# Side-chain replacements in an antibody Fv against YbeY

The site on the bacterial endoribonuclease YbeY mixes acidic, basic and hydrophobic side chains across a helix and neighbouring strands. An antibody must cover that greasy surface without stranding the charges beside it. All structures and binding effects here were model predictions, and experiments might show otherwise.

Target sequence: MKLVIQNVSGQRLPGKTSAILNKIFNKFFSKKLKEITVRFVSDRQMIELNGQFKNKKYSTDVLAFDSGDIAVCIDAAKRQCRELKHSLRRELLHLAVHGLLHIEGMSDDTEKKRELMNIKTEKLLDASASR

Starting Fv: VH: QVQLTESGPGLVAPSQSLSITCTVSGFSLTDDGVHWVRQPPGKGLEWLVVIRSAGITGYNSALKSRLSISKDNSKSQVFLKMNSLQTDDTAMYYCARMLFEDYWGQGTTLTVSS VL: DIELTQSPATLSVTPGDSVSLSCRASQSVNQNLHWYQQKSHESPRLLIKYATSLESGIPSRFSGSGSGTDFTLSINSVETEDFGMYFCQQLGLRSATFGGGTKLEIK

In silico complex, binder last:
């Protein structure tokens, strides 16, 4: 199983974002998932993706597709990290892991399921950062 | 005032390569994707390839080994290449923007003949 | 790969008849199934998107139904301008398929 990371947004990622995401993937996902691509995109690019497919209406910050493609919106992450008072890097990793969990089959279409996914996402992020 | 315009060689010999350009106006390639579709004379539509605003590409699996797509956002151009042409590649070739706002070019005819 | 099978291949009708065109997918496409019309010497024209949504500017005599694998385009009281080819289309992130088409012709 392979993770491909691309940044097509025209904006720089915070340092070590790709390296940490690779570590999380290799430790927790690499034996469970097919080939996965995570793309960091802009608001404008996300509008095309979200507008063309019958996706859940609240997924404007991250989208996950059965093809193994994940799109993470940097502009949304910038807005959300300010609101949540943590780093842009932390938010980008949170959204990417959220997408990985969706591809694994976890859902967030109810408030309870959203909380469970958020708890698992934070657990994975904390386990990778503890070293 | 969205417009898509195909331009290509018209006539190509077998075994050669096709290059067709789609020039767009009225929208930006950073905002929406472009598809290529062909139609042999008297036959149906065959989807070939897409390049999306974020650079995500998808290919018709039967033709993937012969197809490539690229774009130049600053020139508002999308480029289709197809290698190893045969006579059954003779068709009208369209570029199109689909669904979000659905617009098609007029098409350009490719004839593959010796 | 997803295959789309359209039937019938040809449908001969008199103006004023009501007709239904079938499209079947080899696997579920949920509601991501679209219908195009193509008249002689013209580019395709979108009629119905997402199985049931009428595209702006398309007459209300056109309607779509279905979900999953079985889809229908209906034309209530065919008019002379409706004769031509009809294609269903499945559209995904990195792939798409057109059906083989149904020719609607005057009887």
């Amino acid at each position: 199983m392979k993770l491909v990371i691309q940044n097509v947004s025209g904006q720089r990622l915070p340092g070590k974002t790709s390296a940490i995401l690779n570590k999380i993937f290799n430790k927790f996902f690499s034996k469970k998932l097919k080939e996965i691509t995570v793309r960091f995109v802009s608001d404008r690019q996300m509008i095309e993706l979200n507008g063309q497919f019958k996706n859940k209406k609240y997924s404007t910050d991250v989208l996950a597709f059965d093809s193994g493609d994940i799109a993470v919106c940097i502009d949304a992450a910038k807005r959300q990290c300010r609101e949540l008072k943590h780093s842009l890097r932390r938010e980008l990793l949170h959204l990417a892991v959220h997408g990985l969990l969706h591809i694994e089959g976890m859902s967030d279409d109810t408030e309870k399921k959203r909380e469970l996914m958020n708890i698992k996402t934070e657990k994975l992020l904390d386990a990778s950062a503890s070293r | 005032q969205v417009q898509l315009t195909e331009s290509g060689p018209g006539l190509v010999a077998p075994s050669q390569s096709l290059s067709i350009t789609c020039t767009v106006s009225g929208f930006s390639l950073t905002d929406d994707g472009v598809h290529w579709v062909r139609q042999p004379p008297g036959k149906g539509l065959e989807w070939l390839v897409v390049i999306r605003s974020a650079g995500i590409t998808g290919y018709n699996s039967a033709l993937k080994s012969r197809l490539s797509i690229s774009k130049d956002n600053s020139k508002s151009q999308v480029f289709l290449k197809m290698n190893s042409l045969q006579t059954d590649d003779t068709a009208m070739y369209y570029c199109a923007r689909m669904l979000f706002e659905d617009y098609w070019g007029q098409g350009t005819t490719l004839t593959v003949s010796s | 790969d997803i295959e789309l099978t359209q039937s019938p291949a040809t449908l001969s009708v008199t103006p004023g008849d009501s007709v239904s065109l079938s499209c079947r997918a080899s696997q579920s496409v949920n509601q991501n199934l679209h219908w195009y019309q193509q008249k002689s010497h013209e580019s395709p024209r979108l009629l119905i998107k997402y199985a049931t949504s009428l595209e702006s500017g398309i007459p209300s005599r056109f309607s779509g139904s279905g979900s999953g694998t079985d889809f229908t385009l209906s034309i209530n009281s065919v008019e002379t301008e409706d004769f031509g080819m009809y294609f269903c289309q499945q559209l995904g992130l990195r792939s798409a398929t057109f059906g083989g088409g149904t020719k609607l012709e005057i009887k």

H: and L: mark heavy- and light-chain residues, and target residues have no prefix. Numbering is sequential along each chain. Each mutant was built from and compared with the working design, the best so far, which began as the starting Fv.

## 1. H:Arg52 to Leu, H:Phe100 to His

Predicted affinity was essentially unchanged, and the working design stood. H:Leu52 still lay against Glu48 and Phe53 but gave up arginine's Glu48 salt bridge and Gln52 hydrogen bond. H:His100 settled against Gly51, and new light-chain contacts may have helped offset the losses.

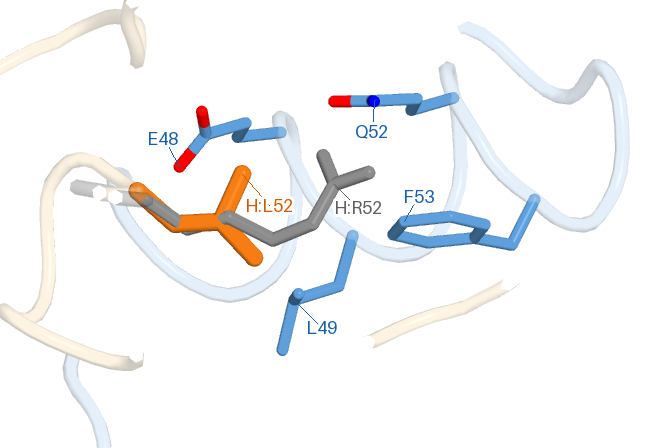
H:Arg52 to Leu near Glu48, Gln52 and Phe53, with the old side chain gray, the new one orange and target residues blue. In every panel, a dashed line is a polar contact in that particular model; the text goes by what most predictions agree on, which may be fewer bonds.

## 2. H:Ser53 to Asn, H:Ala54 to Asn

This mutant had much lower predicted affinity. H:Ser53 had hydrogen-bonded to Glu48, and H:Ala54 had rested against Gln45. The mutant could not be placed reliably, so crowding of this CDR-H2 turn was only a possible explanation.

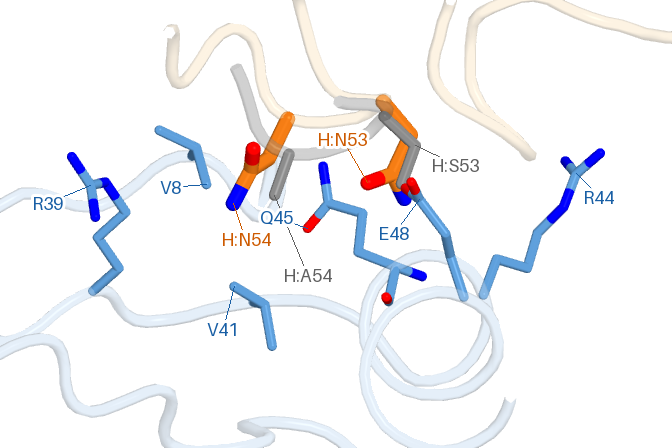
H:Ser53 to Asn and H:Ala54 to Asn, overlaid on the earlier pose near Gln45 and Glu48.

## 3. H:Thr30 to Ser, H:Arg52 to Asp

Predicted affinity fell steeply, and no dependable binding orientation emerged. H:Thr30 had only grazed Arg44 and Gln45. The likelier cause was H:Asp52, which would put a negative charge where arginine had paired with Glu48.

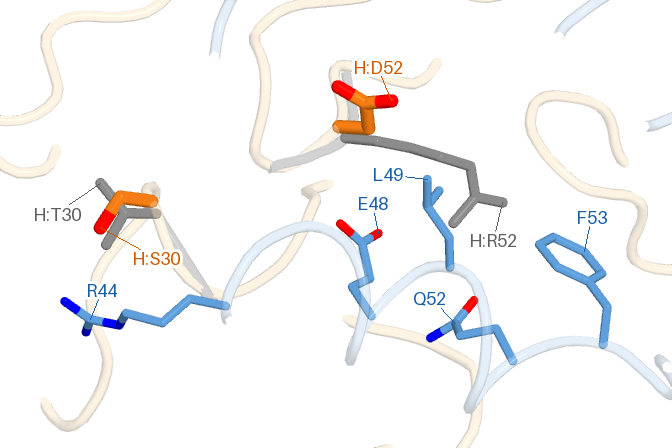
H:Thr30 to Ser and H:Arg52 to Asp, overlaid on the earlier pose near Arg44, Glu48 and Phe53.

## 4. H:Asp32 to Ile, H:Ser53 to Gly

Predicted affinity was higher, and this mutant became the working design. H:Ile32 removed a negative charge beside Glu48, plausibly relieving repulsion. H:Gly53 lost serine's side-chain hydrogen bond to Glu48 but kept the backbone one. The H:Thr30 backbone bonded to Gln45, and H:Phe100 met Glu48 and Gly51. Neither replacement could be credited alone.

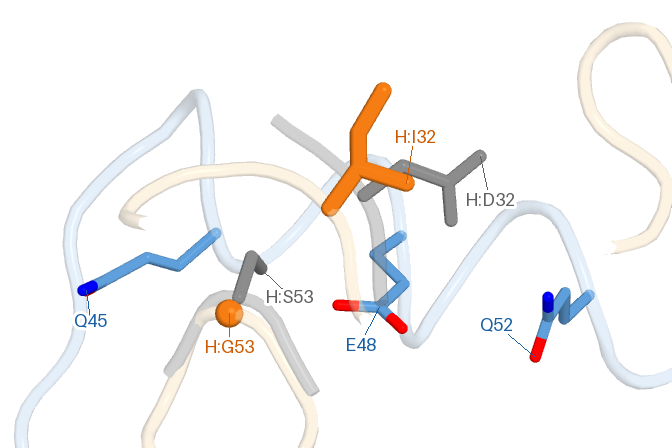
H:Asp32 to Ile and H:Ser53 to Gly beside Gln45, Glu48 and Gln52.

## 5. H:Gly53 to Tyr, L:Leu93 to Glu

The pair gave far lower predicted affinity, with no trustworthy placement. Tyrosine added bulk where the H:Gly53 backbone had bonded to Glu48. Glutamate put an acid where L:Leu93 had touched Phe53, Phe65 and Asp69. Either could have disrupted the fit.

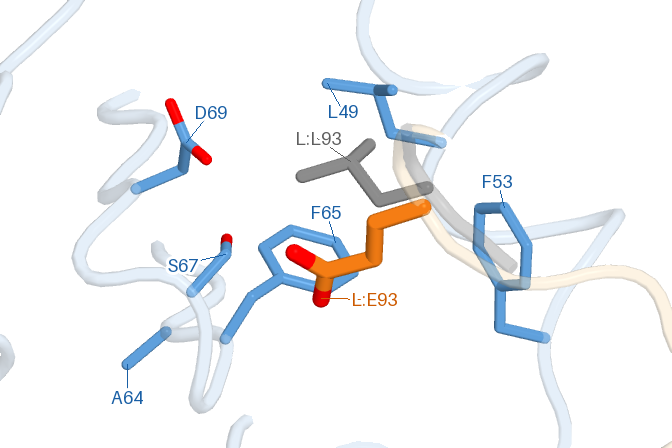
L:Leu93 to Glu, overlaid on the earlier pose near Phe53, Phe65 and Asp69.

## 6. H:Thr30 to Gln, H:Ile56 to Glu

A large drop in predicted affinity followed. H:Glu56 formed a salt bridge with Arg39 but lost isoleucine's contact with Leu49. H:Gln30 lost the backbone bond to Gln45, and the Fv shifted. The new ion pair apparently could not compensate.

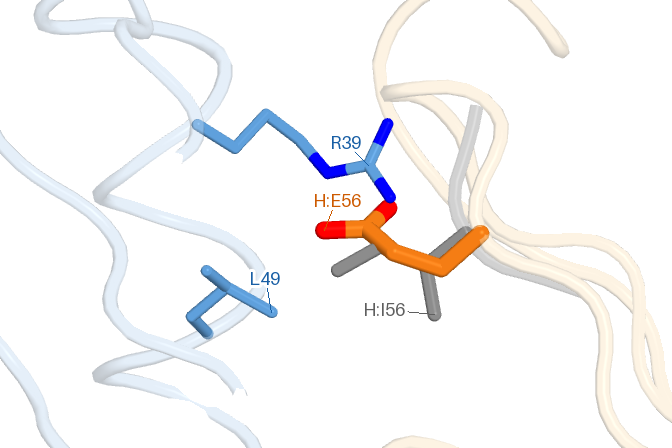
H:Ile56 to Glu beside Arg39 and Leu49.

## 7. H:Ile32 to Leu, H:Ala54 to Arg

Predicted affinity was much lower, and the complex could not be modelled with confidence. H:Ile32 had only brushed Glu48, so suspicion fell on the long, charged H:Arg54, which replaced a methyl group lying against Gln45.

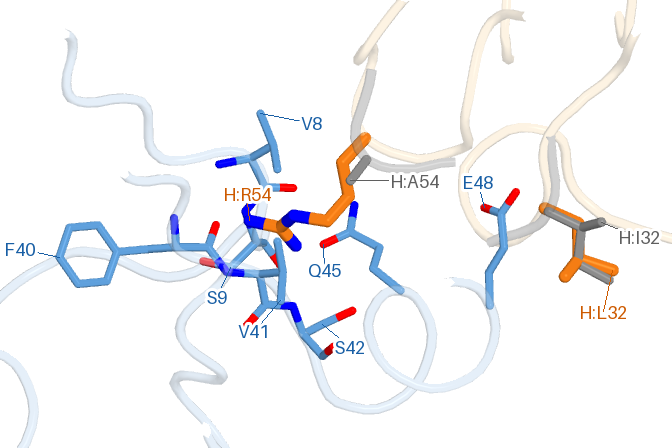
H:Ile32 to Leu and H:Ala54 to Arg, overlaid on the earlier pose near Val41, Gln45 and Glu48.

## 8. L:Leu93 to Trp

This single replacement lowered predicted affinity. Tryptophan met Phe53, Phe65 and Asp69 just as leucine had, so the contacts did not explain the loss. The rigid indole may have fitted the patch less comfortably.

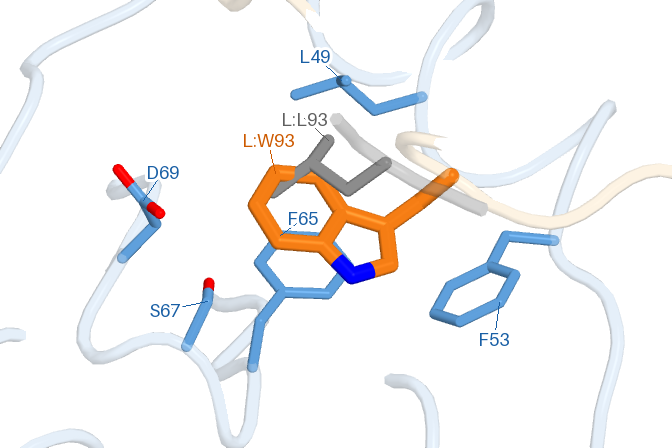
L:Leu93 to Trp among Phe53, Phe65 and Asp69.

## 9. H:Ala54 to Ser, L:Arg94 to Lys

The mutant came out lower in predicted affinity. H:Ser54 traded alanine's contact with Gln45 for glancing ones, including with Val8, Val41 and Leu49, which offer a hydroxyl little. L:Lys94 kept the Asp69 salt bridge and escaped arginine's proximity to the like-charged Arg39, so its part was unclear.

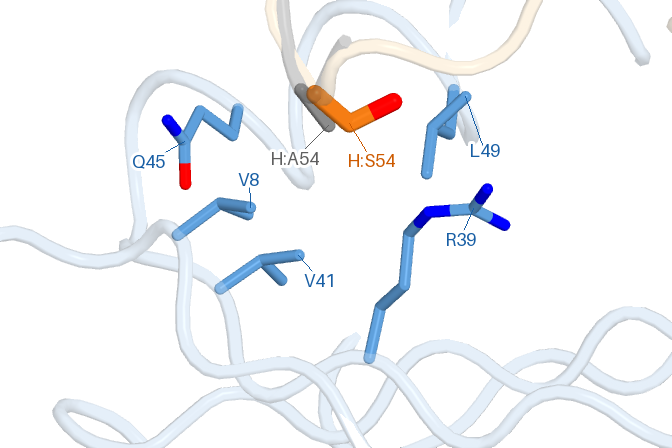
H:Ala54 to Ser near Val8, Val41, Gln45 and Leu49.

## 10. H:Arg52 to Trp

Predicted affinity rose, and H:Trp52 joined the working design. Arginine's salt bridge and hydrogen bond gave way to an indole lying across Glu48, Gln52 and Phe53, although H:Phe100 lost contact with Glu48. Broad surface coverage seemed to matter more here than positive charge, consistent with the earlier tolerance of leucine.

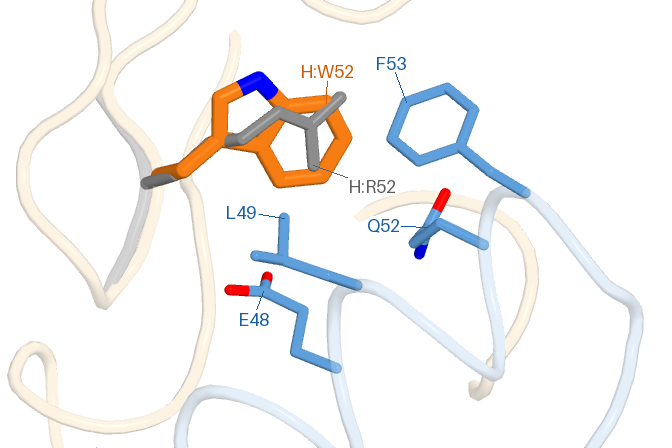
H:Arg52 to Trp against Glu48, Gln52 and Phe53.

## 11. H:Gly33 to Leu, H:Leu99 to Val

Predicted affinity was lower. H:Leu33 kept the backbone bond to Glu48 and added side-chain contact, while H:Val99 drew back from Gln52. H:Arg97 gained a Glu48 salt bridge, but H:Gly53 lost its bond to Glu48 and H:Ala54 left Gln45. The added bulk may have displaced CDR-H2.

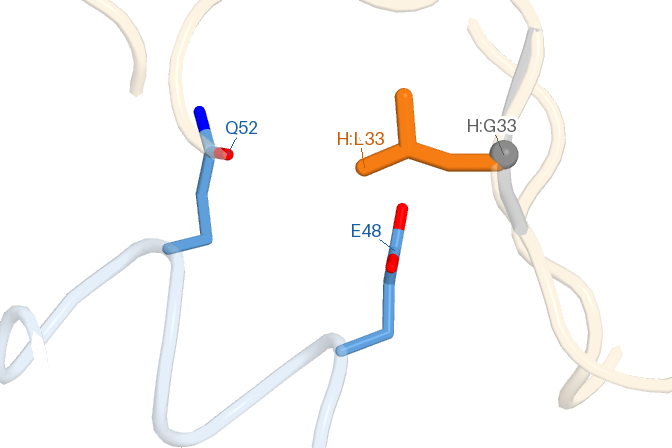
H:Gly33 to Leu beside Glu48 and Gln52.

## 12. H:Asp31 to Lys, H:Phe100 to Ile

These replacements cut predicted affinity sharply. H:Lys31 turned the salt bridge with Arg44 into a meeting of positive charges, a likely penalty. H:Ile100 still touched Gly51 but lost phenylalanine's reach to Asn55 and Lys57.

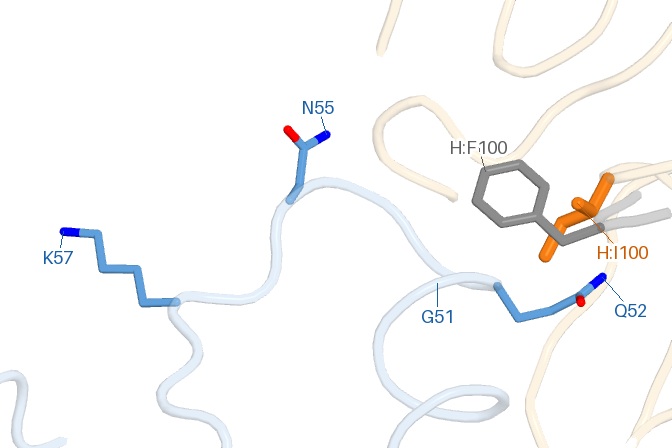
H:Phe100 to Ile near Gly51, Asn55 and Lys57.

## 13. L:Tyr50 to Asn, L:Leu93 to Asn

Predicted affinity ended far lower. L:Asn50 lost tyrosine's hydrogen bonds to the Gly51 and Gln52 backbone and its contact with Asn55. L:Asn93 met Leu49 and Phe65 but left Phe53 and Asp69. The Fv moved, and H:Trp52 came away from Gln52 and Phe53. Small amides seemed poor substitutes for these larger, greasier side chains.

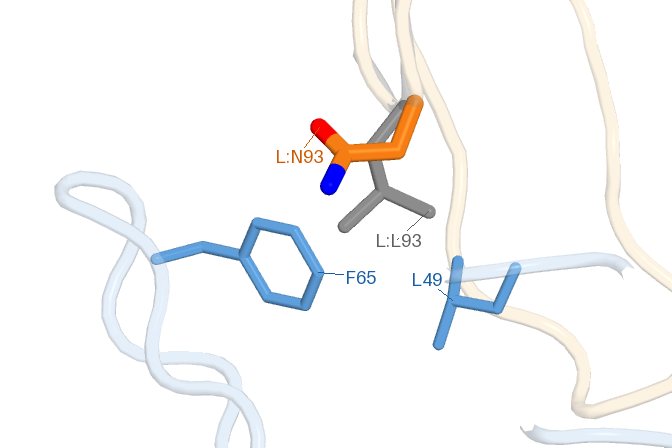
L:Leu93 to Asn near Leu49 and Phe65, with the earlier binder overlaid on the new pose.

## 14. H:Gly53 to Asp, H:Ala54 to Ile

The result was lower predicted affinity. H:Asp53 lost the backbone bond to Glu48 and brought an acid near it. H:Ile54 reached Val8, Val41 and Leu49 but lost alanine's backbone bond to Arg39. The extra hydrophobic contact apparently did not repay those costs.

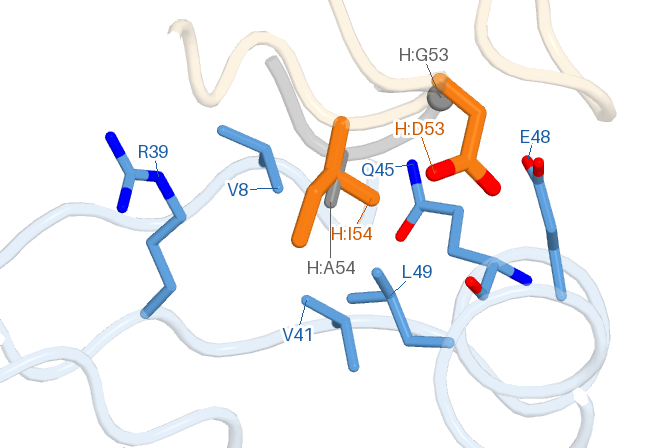
H:Gly53 to Asp and H:Ala54 to Ile near Val8, Arg39, Val41 and Glu48.

## 15. H:Asp31 to Trp, H:Phe100 to Ile

Predicted affinity declined. H:Trp31 lay against Arg44 and Gln45 without the salt bridge, and H:Ile100 touched Gly51 and Gln52 but not Asn55 or Lys57. The loss was milder than in mutant 12, which shared H:Ile100, suggesting that a neutral neighbour suited Arg44 better than a positive one.

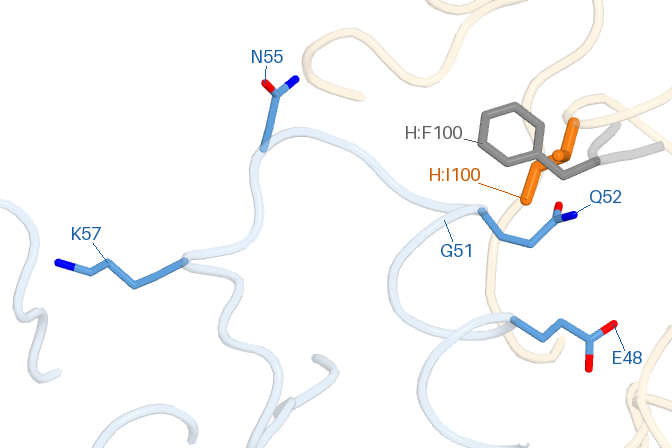
H:Phe100 to Ile near Gly51, Gln52, Asn55 and Lys57.

## 16. H:Leu99 to Pro, L:Tyr50 to Phe

This mutant had higher predicted affinity and became the working design. L:Phe50 gave up tyrosine's hydrogen bonds but extended its contact to Phe53 and Lys54, while L:Leu91 also met Phe53. H:Pro99 only skimmed Gln52, whose backbone-donated bond from the binder now involved H:Phe100 instead of H:Met98. Better ring packing or a reshaped CDR-H3 could have been responsible.

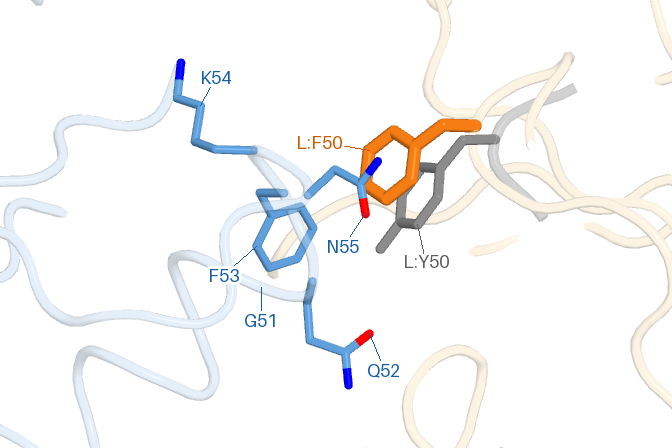
L:Tyr50 to Phe beside Gln52, Phe53, Lys54 and Asn55.

## 17. L:Arg94 to Tyr

Predicted affinity was far lower. L:Tyr94 touched Thr37 and Arg39 and hydrogen-bonded to Asp69 and the Ile70 backbone, but the Asp69 salt bridge was gone. The Fv shifted, also breaking the bridge between H:Asp31 and Arg44. The arginine had probably anchored the whole orientation.

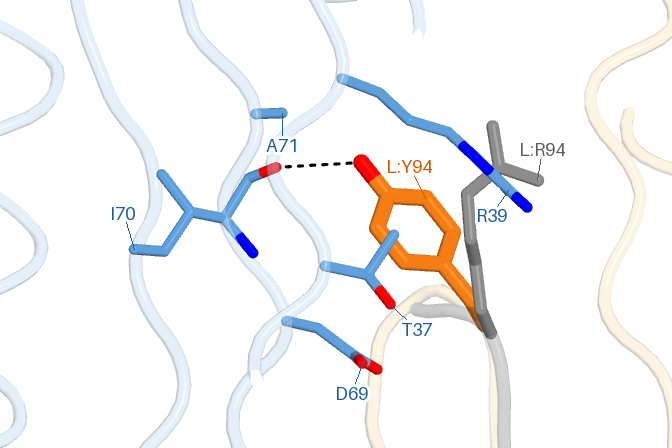
L:Arg94 to Tyr near Thr37, Arg39, Asp69 and Ile70, with the earlier binder overlaid on the new pose.

## The final design and what the site favored

Mutant 16 was the best overall, carrying H:Ile32, H:Trp52, H:Gly53, H:Pro99 and L:Phe50. Its predicted affinity was much higher than that of the starting Fv, and its interface was modelled with confidence.

Final Fv: VH: QVQLTESGPGLVAPSQSLSITCTVSGFSLTDIGVHWVRQPPGKGLEWLVVIWGAGITGYNSALKSRLSISKDNSKSQVFLKMNSLQTDDTAMYYCARMPFEDYWGQGTTLTVSS VL: DIELTQSPATLSVTPGDSVSLSCRASQSVNQNLHWYQQKSHESPRLLIKFATSLESGIPSRFSGSGSGTDFTLSINSVETEDFGMYFCQQLGLRSATFGGGTKLEIK

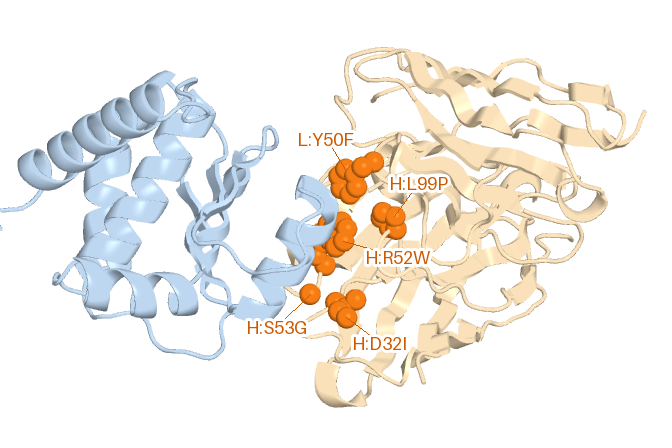
The final complex, with the target pale blue, the binder pale orange and side chains that differ from the start as orange spheres.

The predictions favored nonpolar cover around Phe53: broad rings at H:52 and L:50, and leucine at L:93, where tryptophan fared less well. H:Phe100 lay against Gly51 and Gln52, and H:Ile56 against Arg39. Salt bridges flanked this core, calling for an acid at H:31 opposite Arg44 and a base, preferably arginine, at L:94 opposite Asp69. Glu48 was served by backbone hydrogen bonds from H:Gly33 and H:Gly53, with a neutral residue at H:32, while alanine at H:54 fitted against Gln45.

The predictions argued against acids near Glu48, positive charge facing Arg44, polar residues at L:93 and extra bulk at H:33, H:53 or H:54, although those lessons came from paired replacements. New contacts rarely paid when they came at the expense of the existing anchors.